User: The target is a polymerase nucleotidyl transferase domain-containing protein from Gracilimonas.

Target sequence: MEKAELHNIIREYFHEKPVRKVSVFGSYASGKEREESDVDILLELVHPVGLMELSRYKNDLEDLLEIKVDIGTESGISEHLAEEVRENASVVYEA

Starting minibinder: PSIIEAFLFLYEQMQTLSAKEFRELLEVDANDPKIPEEVRRIARRFIEIFDRHGGDDDDEDDLWEELDEVFEEAFERALEEQ

Modelled complex:
């Protein structure tokens, strides 16, 4: 799957969700992804959502992409990971 | 997602988030009457454990160990009820 198609699927999925910003980081952002690599997605939310809704986002995207997805929120990431995101993330959607 | 998928996702977030952020996510689920009772119940139980520990860093390993034990019991029960 091409990077542009992957980004378009993610952007279209989150368009109607309470999400201000969606970023891809990790191997899919750096272009070092392997066959078994997850898509690492970081959300900045307009308002808090619960674990059930985040789980739905993950499952829906895995169905659409046919790739494993690791999803997290900006408020929940460690400082080390925050630095990686600042340096290497690709912004896919920003409302 | 199914109840089992929700529990697996909960455990994944438990491994990834800080205690503060995990508690904040759990609070949304615990207070939403549309969420299945099994998920709300474990969310409330986890919040009670967080609150009992009072945010003291000295016993953080004991906090996470207790949460693991509670999760394991609840998960096994959910599997038996499927």
């Amino acid at each position: 799957m091409e990077k542009a198609e992957l980004h378009n699927i993610i952007r279209e999925y989150f368009h109607e969700k309470p999400v201000r910003k969606v970023s891809v980081f990790g191997s899919y952002a750096s272009g070092k992804e392997r066959e078994e690599s997850d898509v690492d997605i970081l959300l900045e939310l307009v308002h808090p959502v619960g674990l059930m809704e985040l789980s739905r986002y993950k499952n829906d995207l895995e169905d659409l992409l046919e790739i494993k997805v690791d999803i997290g929120t900006e408020s929940g990431i460690s400082e080390h990971l925050a630095e990686e995101v600042r340096e290497n993330a690709s912004v896919v959607y920003e409302a | 997602p199914s109840i089992i998928e929700a529990f697996l996702f909960l455990y994944e977030q438990m491994q990834t988030l800080s205690a503060k952020e995990f508690r904040e996510l759990l609070e949304v689920d615990a207070n939403d009457p549309k969420i299945p009772e099994e998920v709300r119940r474990i969310a409330r139980r986890f919040i009670e454990i967080f609150d009992r520990h009072g945010g003291d860093d000295d016993d953080e390993d004991d906090l996470w160990e207790e949460l693991d034990e509670v999760f394991e019991e609840a998960f096994e029960r959910a599997l038996e009820e499927q």

Reply: All structures and binding outcomes here are computed predictions, with no experiments behind them.

User: Binder Trp64 and Glu65, in helix 4, make no lasting target contact. Is predicted binding gained or reduced with W64R/E65A?

Reply: Reduced. Neither new residue engages the target. Binder Pro36 loses target Met52 while binder Asp29 gains packing there, but these distant shifts don't clearly explain the decline.

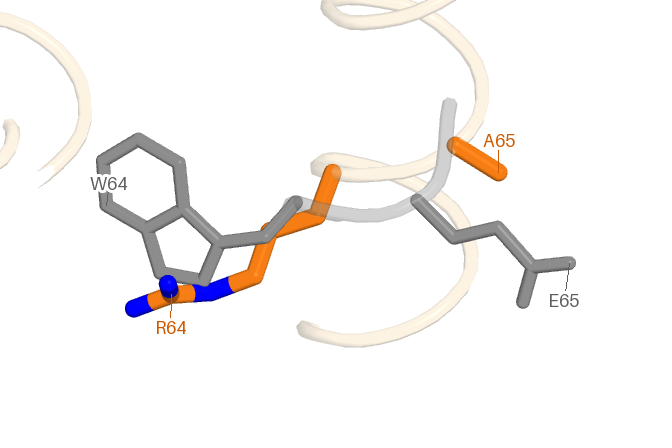
W64R/E65A, with old side chains gray and new ones orange; target residues, blue in close-ups, are too distant to appear. In every panel, a dashed line is a polar contact in that particular model; only those that persist from model to model count as bonds in the text.

User: Binder Gln13, in helix 1, touches target Leu51. Binder Asp29, in helix 2, lies against target Gly50 and Leu51 and hydrogen-bonds to the backbone of Leu51 and Met52. Up, down, or flat: how does Q13V/D29F affect predicted binding?

Reply: Down, sharply. The mutant cannot be placed reliably on the target. Phenylalanine's side chain cannot accept those hydrogen bonds, a likely cause, though Q13V may contribute.

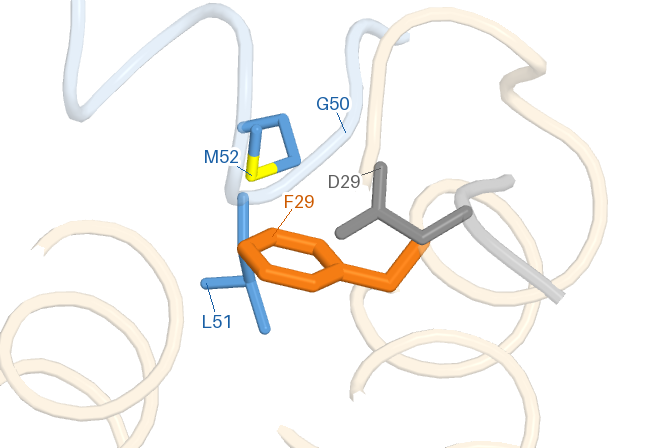
D29F overlaid on the earlier pose, beside target Gly50, Leu51 and Met52.

User: D29W/P36W replaces that same aspartate and binder Pro36, a loop residue touching target Met52. Is this mutant predicted to bind worse than the current lead?

Reply: Yes, far worse, with no dependable binding mode. Two bulky rings may crowd target Met52 while sacrificing the aspartate's hydrogen bonds.

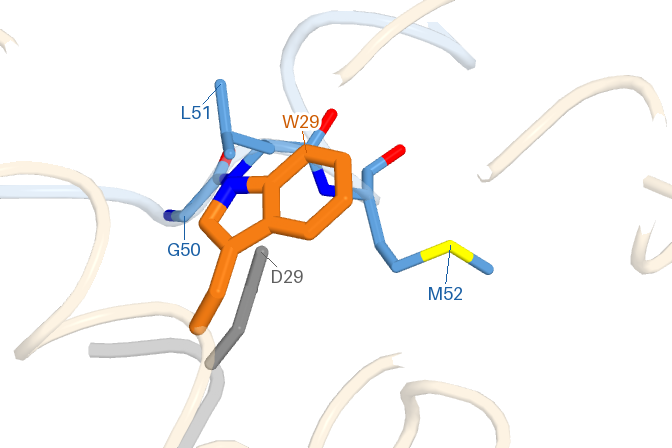
D29W superimposed on the earlier pose, with target Gly50, Leu51 and Met52.

User: Binder Pro1 touches target Met52, Ser55 and Arg56, and binder Glu12, in helix 1, sits near the like-charged target Asp70. I only have budget for mutants predicted to improve binding. Does P1W/E12W qualify?

Reply: It doesn't; predicted binding drops steeply, and no convincing complex forms. Any relief of charge repulsion is perhaps outweighed by having to fit two tryptophans.

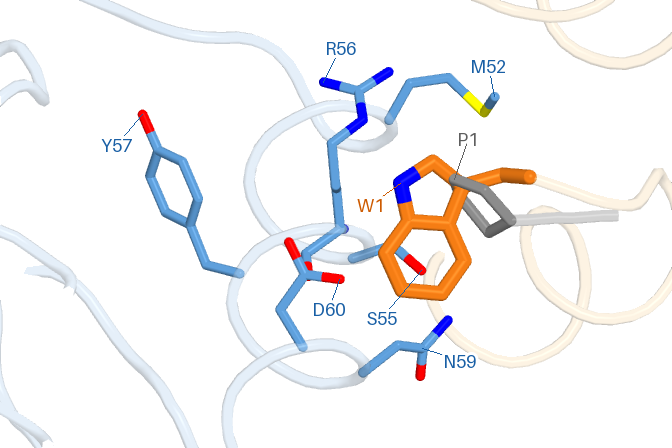
P1W overlaid on the earlier pose, near target Met52, Ser55, Arg56 and Asn59.

User: Binder Ile35, in a loop, and Val39, in helix 3, both rest against target Met52. What would you anticipate for binding with I35M/V39A?

Reply: A large predicted decline, leaving the binder's placement uncertain. A flexible methionine and a small alanine probably loosen the hydrophobic pocket around target Met52.

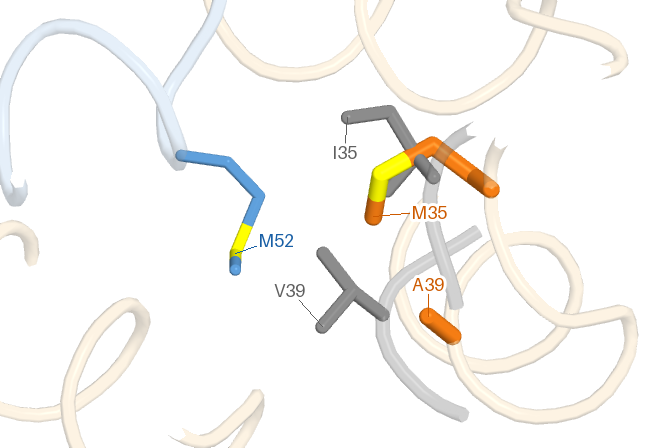
I35M/V39A beside target Met52.

User: P1L/A6N changes the binder's terminal proline and Ala6 in helix 1, both touching target Met52. Is this mutant a poorer predicted binder than the current lead?

Reply: Yes, much poorer, with no trustworthy orientation. Polar asparagine may suit the greasy methionine badly, though its effect can't be separated from the leucine's.

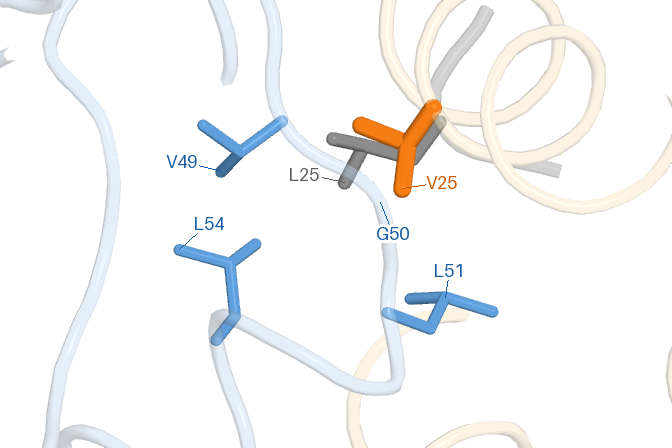
P1L/A6N with target Met52, Ser55, Arg56 and Asn59.

User: Binder Leu10, in helix 1, touches target Leu51, and binder Leu25, in helix 2, touches target Leu51 and Leu54. Is modelled binding gained or reduced with L10M/L25V?

Reply: Reduced. Binder Met10 keeps its contact, but Val25 meets target Gly50 and Leu51 without reaching Leu54. Binder Asp29 also loses its hydrogen bond to target Met52, suggesting that helix 2 sits less well.

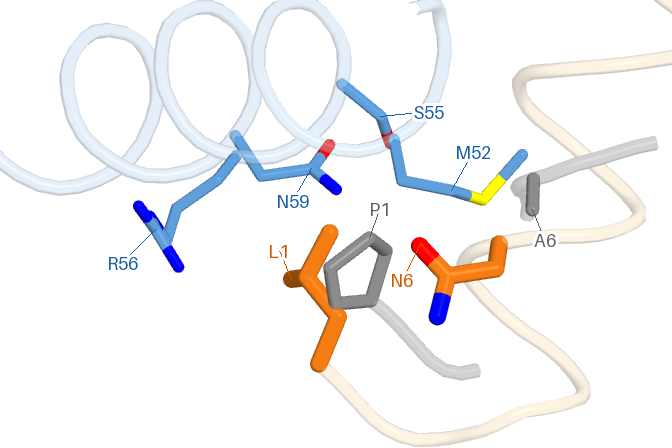
L25V with target Val49, Gly50, Leu51 and Leu54.

User: Binder Pro1 lies against the target helix carrying Met52, while binder Thr16, in helix 1, only grazes target Gly76. Up, down, or flat: where does P1W/T16S send predicted binding?

Reply: Far down, and the docking becomes unreliable. Both mutants containing P1W fare badly, hinting that the ring is too bulky here, although neither isolates it.

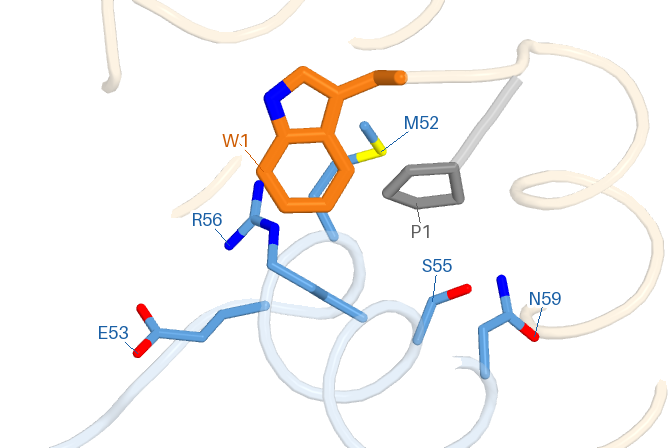
P1W placed on the earlier pose, near target Met52, Glu53, Ser55 and Arg56.

User: Binder Phe9, in helix 1, contacts target Leu51, Leu54, Ser55, Lys58 and Ile71, while binder Asp29 holds the target backbone. Does F9W/D29P earn a place in my budget?

Reply: It doesn't; predicted binding falls heavily, with no credible arrangement. Tryptophan may overfill the phenylalanine's site, and proline cannot reproduce the aspartate's hydrogen bonds.

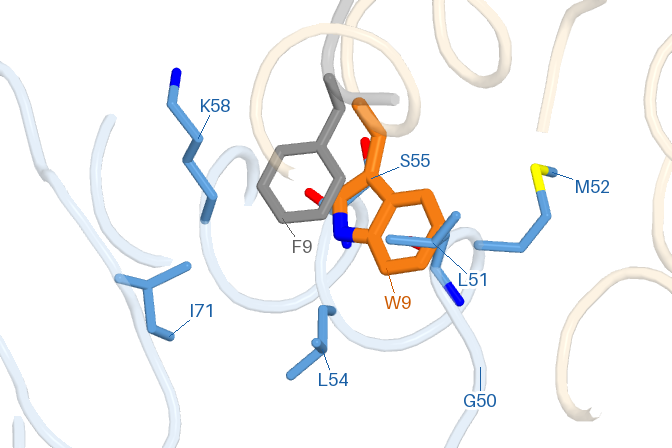
F9W overlaid on the earlier pose, among target Leu51, Leu54, Ser55, Lys58 and Ile71.

User: Binder Pro1 and Ala6 share target Met52, with the proline also touching target Ser55 and Arg56. What would you anticipate from P1N/A6F?

Reply: A large improvement in predicted binding, making this the current lead. Binder Phe6 covers target Leu51 and Met52, while binder Asn1 has no persistent contact. Binder Glu5 gains target Asn59, and binder Leu10 eases off target Leu51. The ring plausibly fills hydrophobic space that alanine leaves empty, though removing proline may also help.

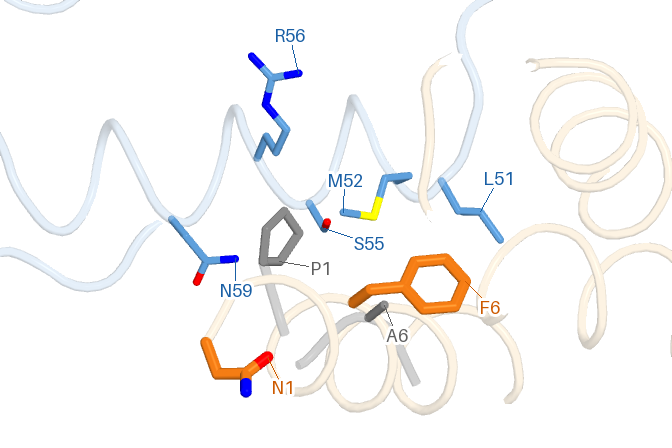
P1N/A6F with target Leu51, Met52, Ser55, Arg56 and Asn59.

User: Binder Phe6 now touches target Leu51 and Met52, and binder Leu25 touches target Leu51. Is F6E/L25K predicted to bind worse than the current lead?

Reply: Yes, far worse. Binder Glu6 keeps only target Met52, binder Lys25 meets target Leu51 and Leu54, and binder Phe9 loses target Ile71. Putting charges against this hydrophobic patch is probably costly.

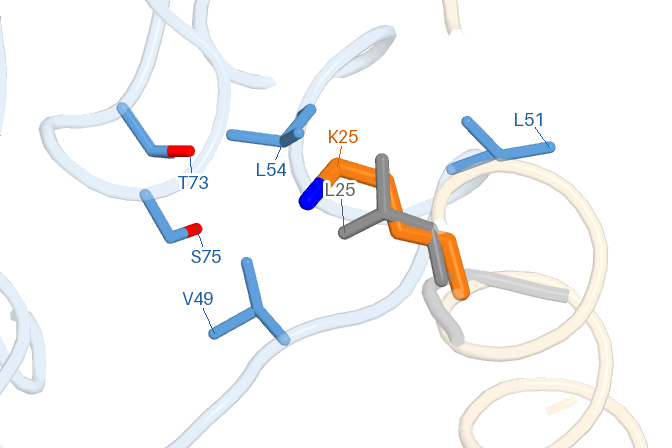
L25K with target Val49, Leu51, Leu54, Thr73 and Ser75.

User: Binder Asp29 hydrogen-bonds to the backbone of target Leu51 and Met52, and binder Val39 touches that methionine. Does D29N/V39T qualify as a predicted improvement?

Reply: It doesn't; expected binding plunges, and no reliable complex emerges. Shapes hardly change, so the cause may be chemical: asparagine is a weaker acceptor than aspartate, and threonine makes a hydrophobic pocket more polar.

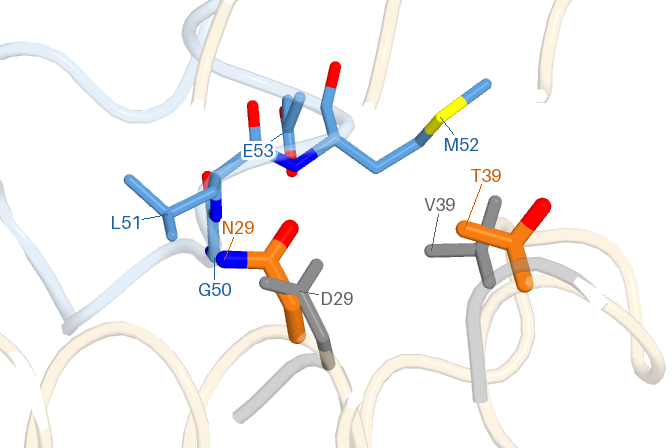
D29N/V39T superimposed on the earlier pose, with target Gly50, Leu51, Met52 and Glu53.

User: Binder Glu5, in helix 1, touches target Asn59, while the binder's loop residue Ser18 has no lasting contact. Is predicted binding gained or reduced with E5Q/S18P?

Reply: Gained, and this becomes the current lead. Binder Gln5 keeps target Asn59, binder Pro18 brushes target Gly76, and binder Leu25 regains target Leu54. Proline may steady the loop before helix 2, but either mutation could be responsible.

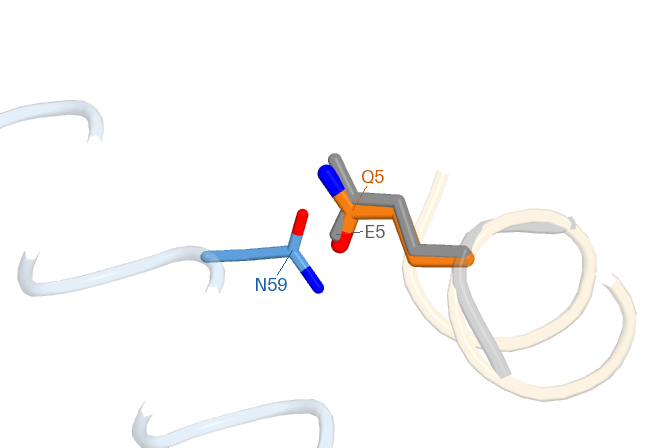
E5Q beside target Asn59.

User: In helix 2, binder Leu25 touches target Leu51 and Leu54, and binder Val28 meets the target loop at Pro48, Val49 and Gly50. Up, down, or flat: how does L25K/V28A affect computed binding?

Reply: Down, by a lot, with no well-defined placement. Adding a charge while trimming the neighbouring hydrophobic side chain probably undermines this helix's grip.

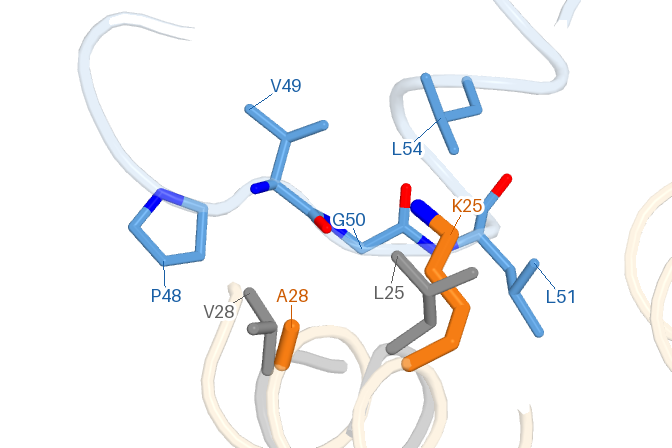
L25K/V28A overlaid on the earlier pose, with target Pro48, Val49, Gly50, Leu51 and Leu54.

User: Binder Phe6 and Leu25 together cover target Leu51, Met52 and Leu54. Is F6K/L25A expected to bind worse than the current lead?

Reply: Yes, it is worse. Binder Lys6 touches only target Met52, and binder Ala25 meets target Gly50 and Leu51. Binder Gln5, Leu26 and Pro36 lose contacts, while Leu10 and Asp29 gain some. Thinner hydrophobic coverage is a likely explanation.

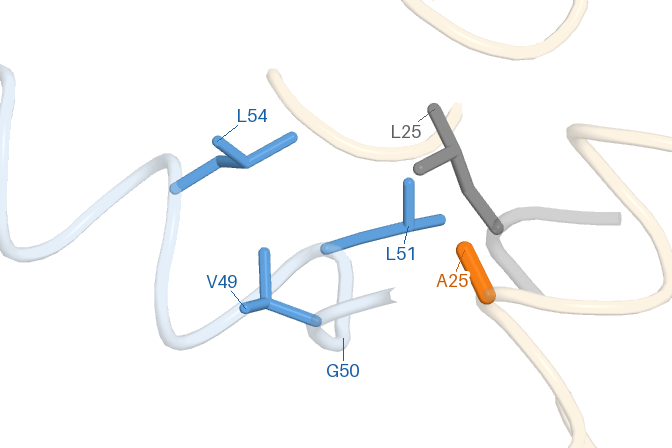
L25A with target Val49, Gly50, Leu51 and Leu54.

User: Binder Leu10 now just skims target Leu51, and binder Val28 sits against target Pro48, Val49 and Gly50. With my budget limited to predicted gains, does L10V/V28I qualify?

Reply: It doesn't; modelled binding goes far down. Binder Val10 touches target Leu51 and binder Ile28 keeps the loop contacts, but binder Phe9, Leu25 and Val39 lose target Ile71, Leu54 and Met52, respectively. Even conservative swaps may shift how the helices sit.

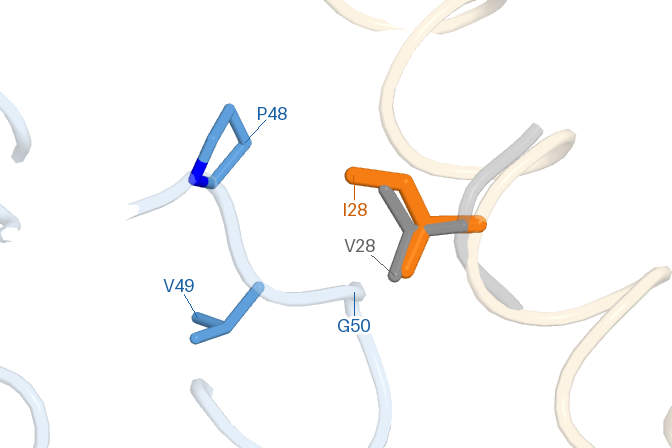
V28I with target Pro48, Val49 and Gly50.

User: Binder Asn1 has no stable target partner, and binder Leu25 touches target Leu51 and Leu54. What would you anticipate from N1Q/L25H?

Reply: A predicted improvement, so this is now the current lead. Binder Gln1 hydrogen-bonds to target Ser55 and Asn59 and to the backbone of Met52 and Arg56. Binder His25 keeps target Leu51 and hydrogen-bonds to the backbone of target Val49. Binder Glu24 gains target Pro48, while binder Phe9 loses target Ile71. Glutamine's longer reach and histidine's polar ring seem to repay the lost packing, in unknown shares.

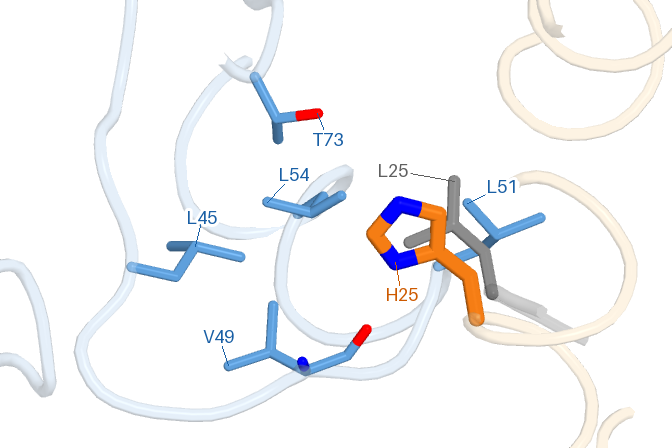
L25H with target Leu45, Val49, Leu51, Leu54 and Thr73.

User: Binder Phe9 contacts target Leu51, Leu54, Ser55 and Lys58, and binder Glu21, in helix 2, touches target Ser75. Is F9M/E21I a poorer predicted binder than the current lead?

Reply: Yes, much poorer. Binder Met9 keeps the same partners, but Ile21 only grazes target Ser75 and Gly76, and binder Gln1 loses its hydrogen bonds to target Met52 and Asn59. Methionine may fill the site less firmly than a ring, and isoleucine may suit the serine poorly.

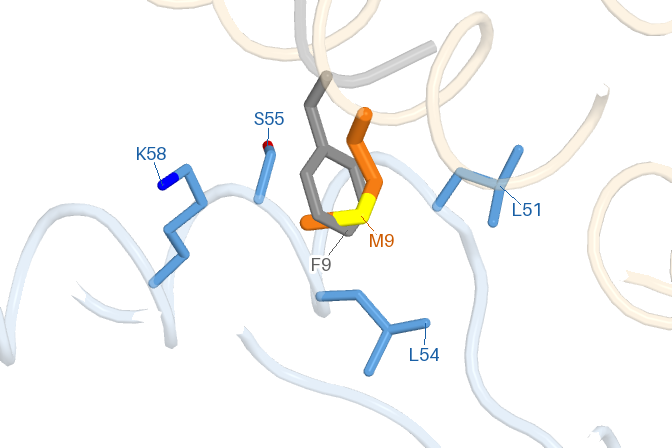
F9M with target Leu51, Leu54, Ser55 and Lys58.

User: Binder Gln5 touches target Asn59, and binder Phe9 lies along the same target helix. Is predicted binding gained or reduced with Q5N/F9Y?

Reply: Reduced. Both new residues keep those contacts, and binder Tyr9 adds a hydrogen bond to the backbone of target Ile71. However, binder Gln1 loses target Ser55 and its bond to target Met52, so accommodating the pair may displace the binder's N-terminus.

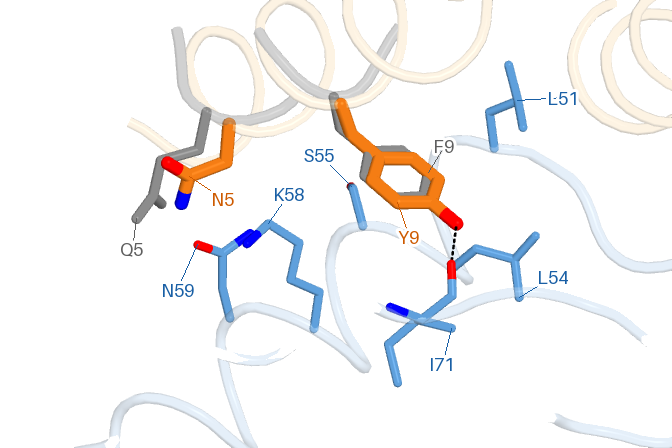
Q5N/F9Y with target Leu51, Leu54, Ser55, Lys58, Asn59 and Ile71.

User: Which design is best overall?

Reply: The one carrying P1Q/E5Q/A6F/S18P/L25H. Its interface is confidently modelled, and it is predicted to bind far better than the start.

Final sequence: QSIIQFFLFLYEQMQTLPAKEFREHLEVDANDPKIPEEVRRIARRFIEIFDRHGGDDDDEDDLWEELDEVFEEAFERALEEQ

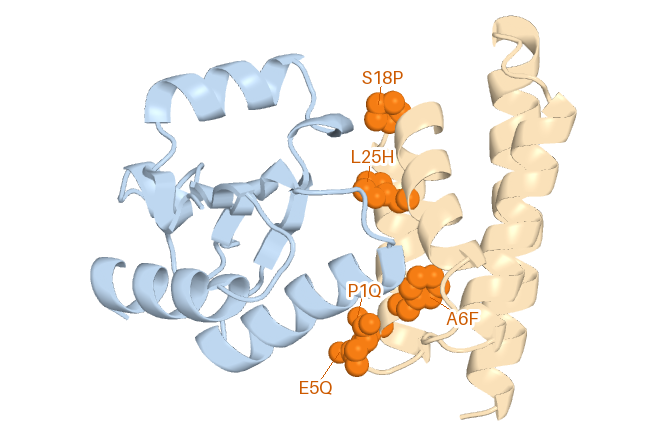
The final complex, with the target pale blue, the binder pale orange and side chains that differ from the start as orange spheres.

User: What does this target want from a binder?

Reply: The predictions favor a snug hydrophobic enclosure for target Leu51 and Met52. Binder Phe6 spans both, binder Phe9, Phe22 and Leu26 surround the leucine, and binder Ile35, Pro36 and Val39 cup the methionine. Binder Val28 fits the adjoining target loop.

Around that core, they favor well-placed hydrogen bonds to the target backbone from binder Asp29, His25 and Gln1, with Gln1 also reaching target Ser55 and Asn59. Binder Gln5 and Pro18 are favored together at the edges.

Because the mutations come in pairs, individual preferences remain inferences. Still, the predictions argue against charges at binder positions 6 and 25, smaller side chains at 25, smaller or polar ones at 39, tryptophan at 1, and the tested replacements for Phe9, Val28 and Asp29.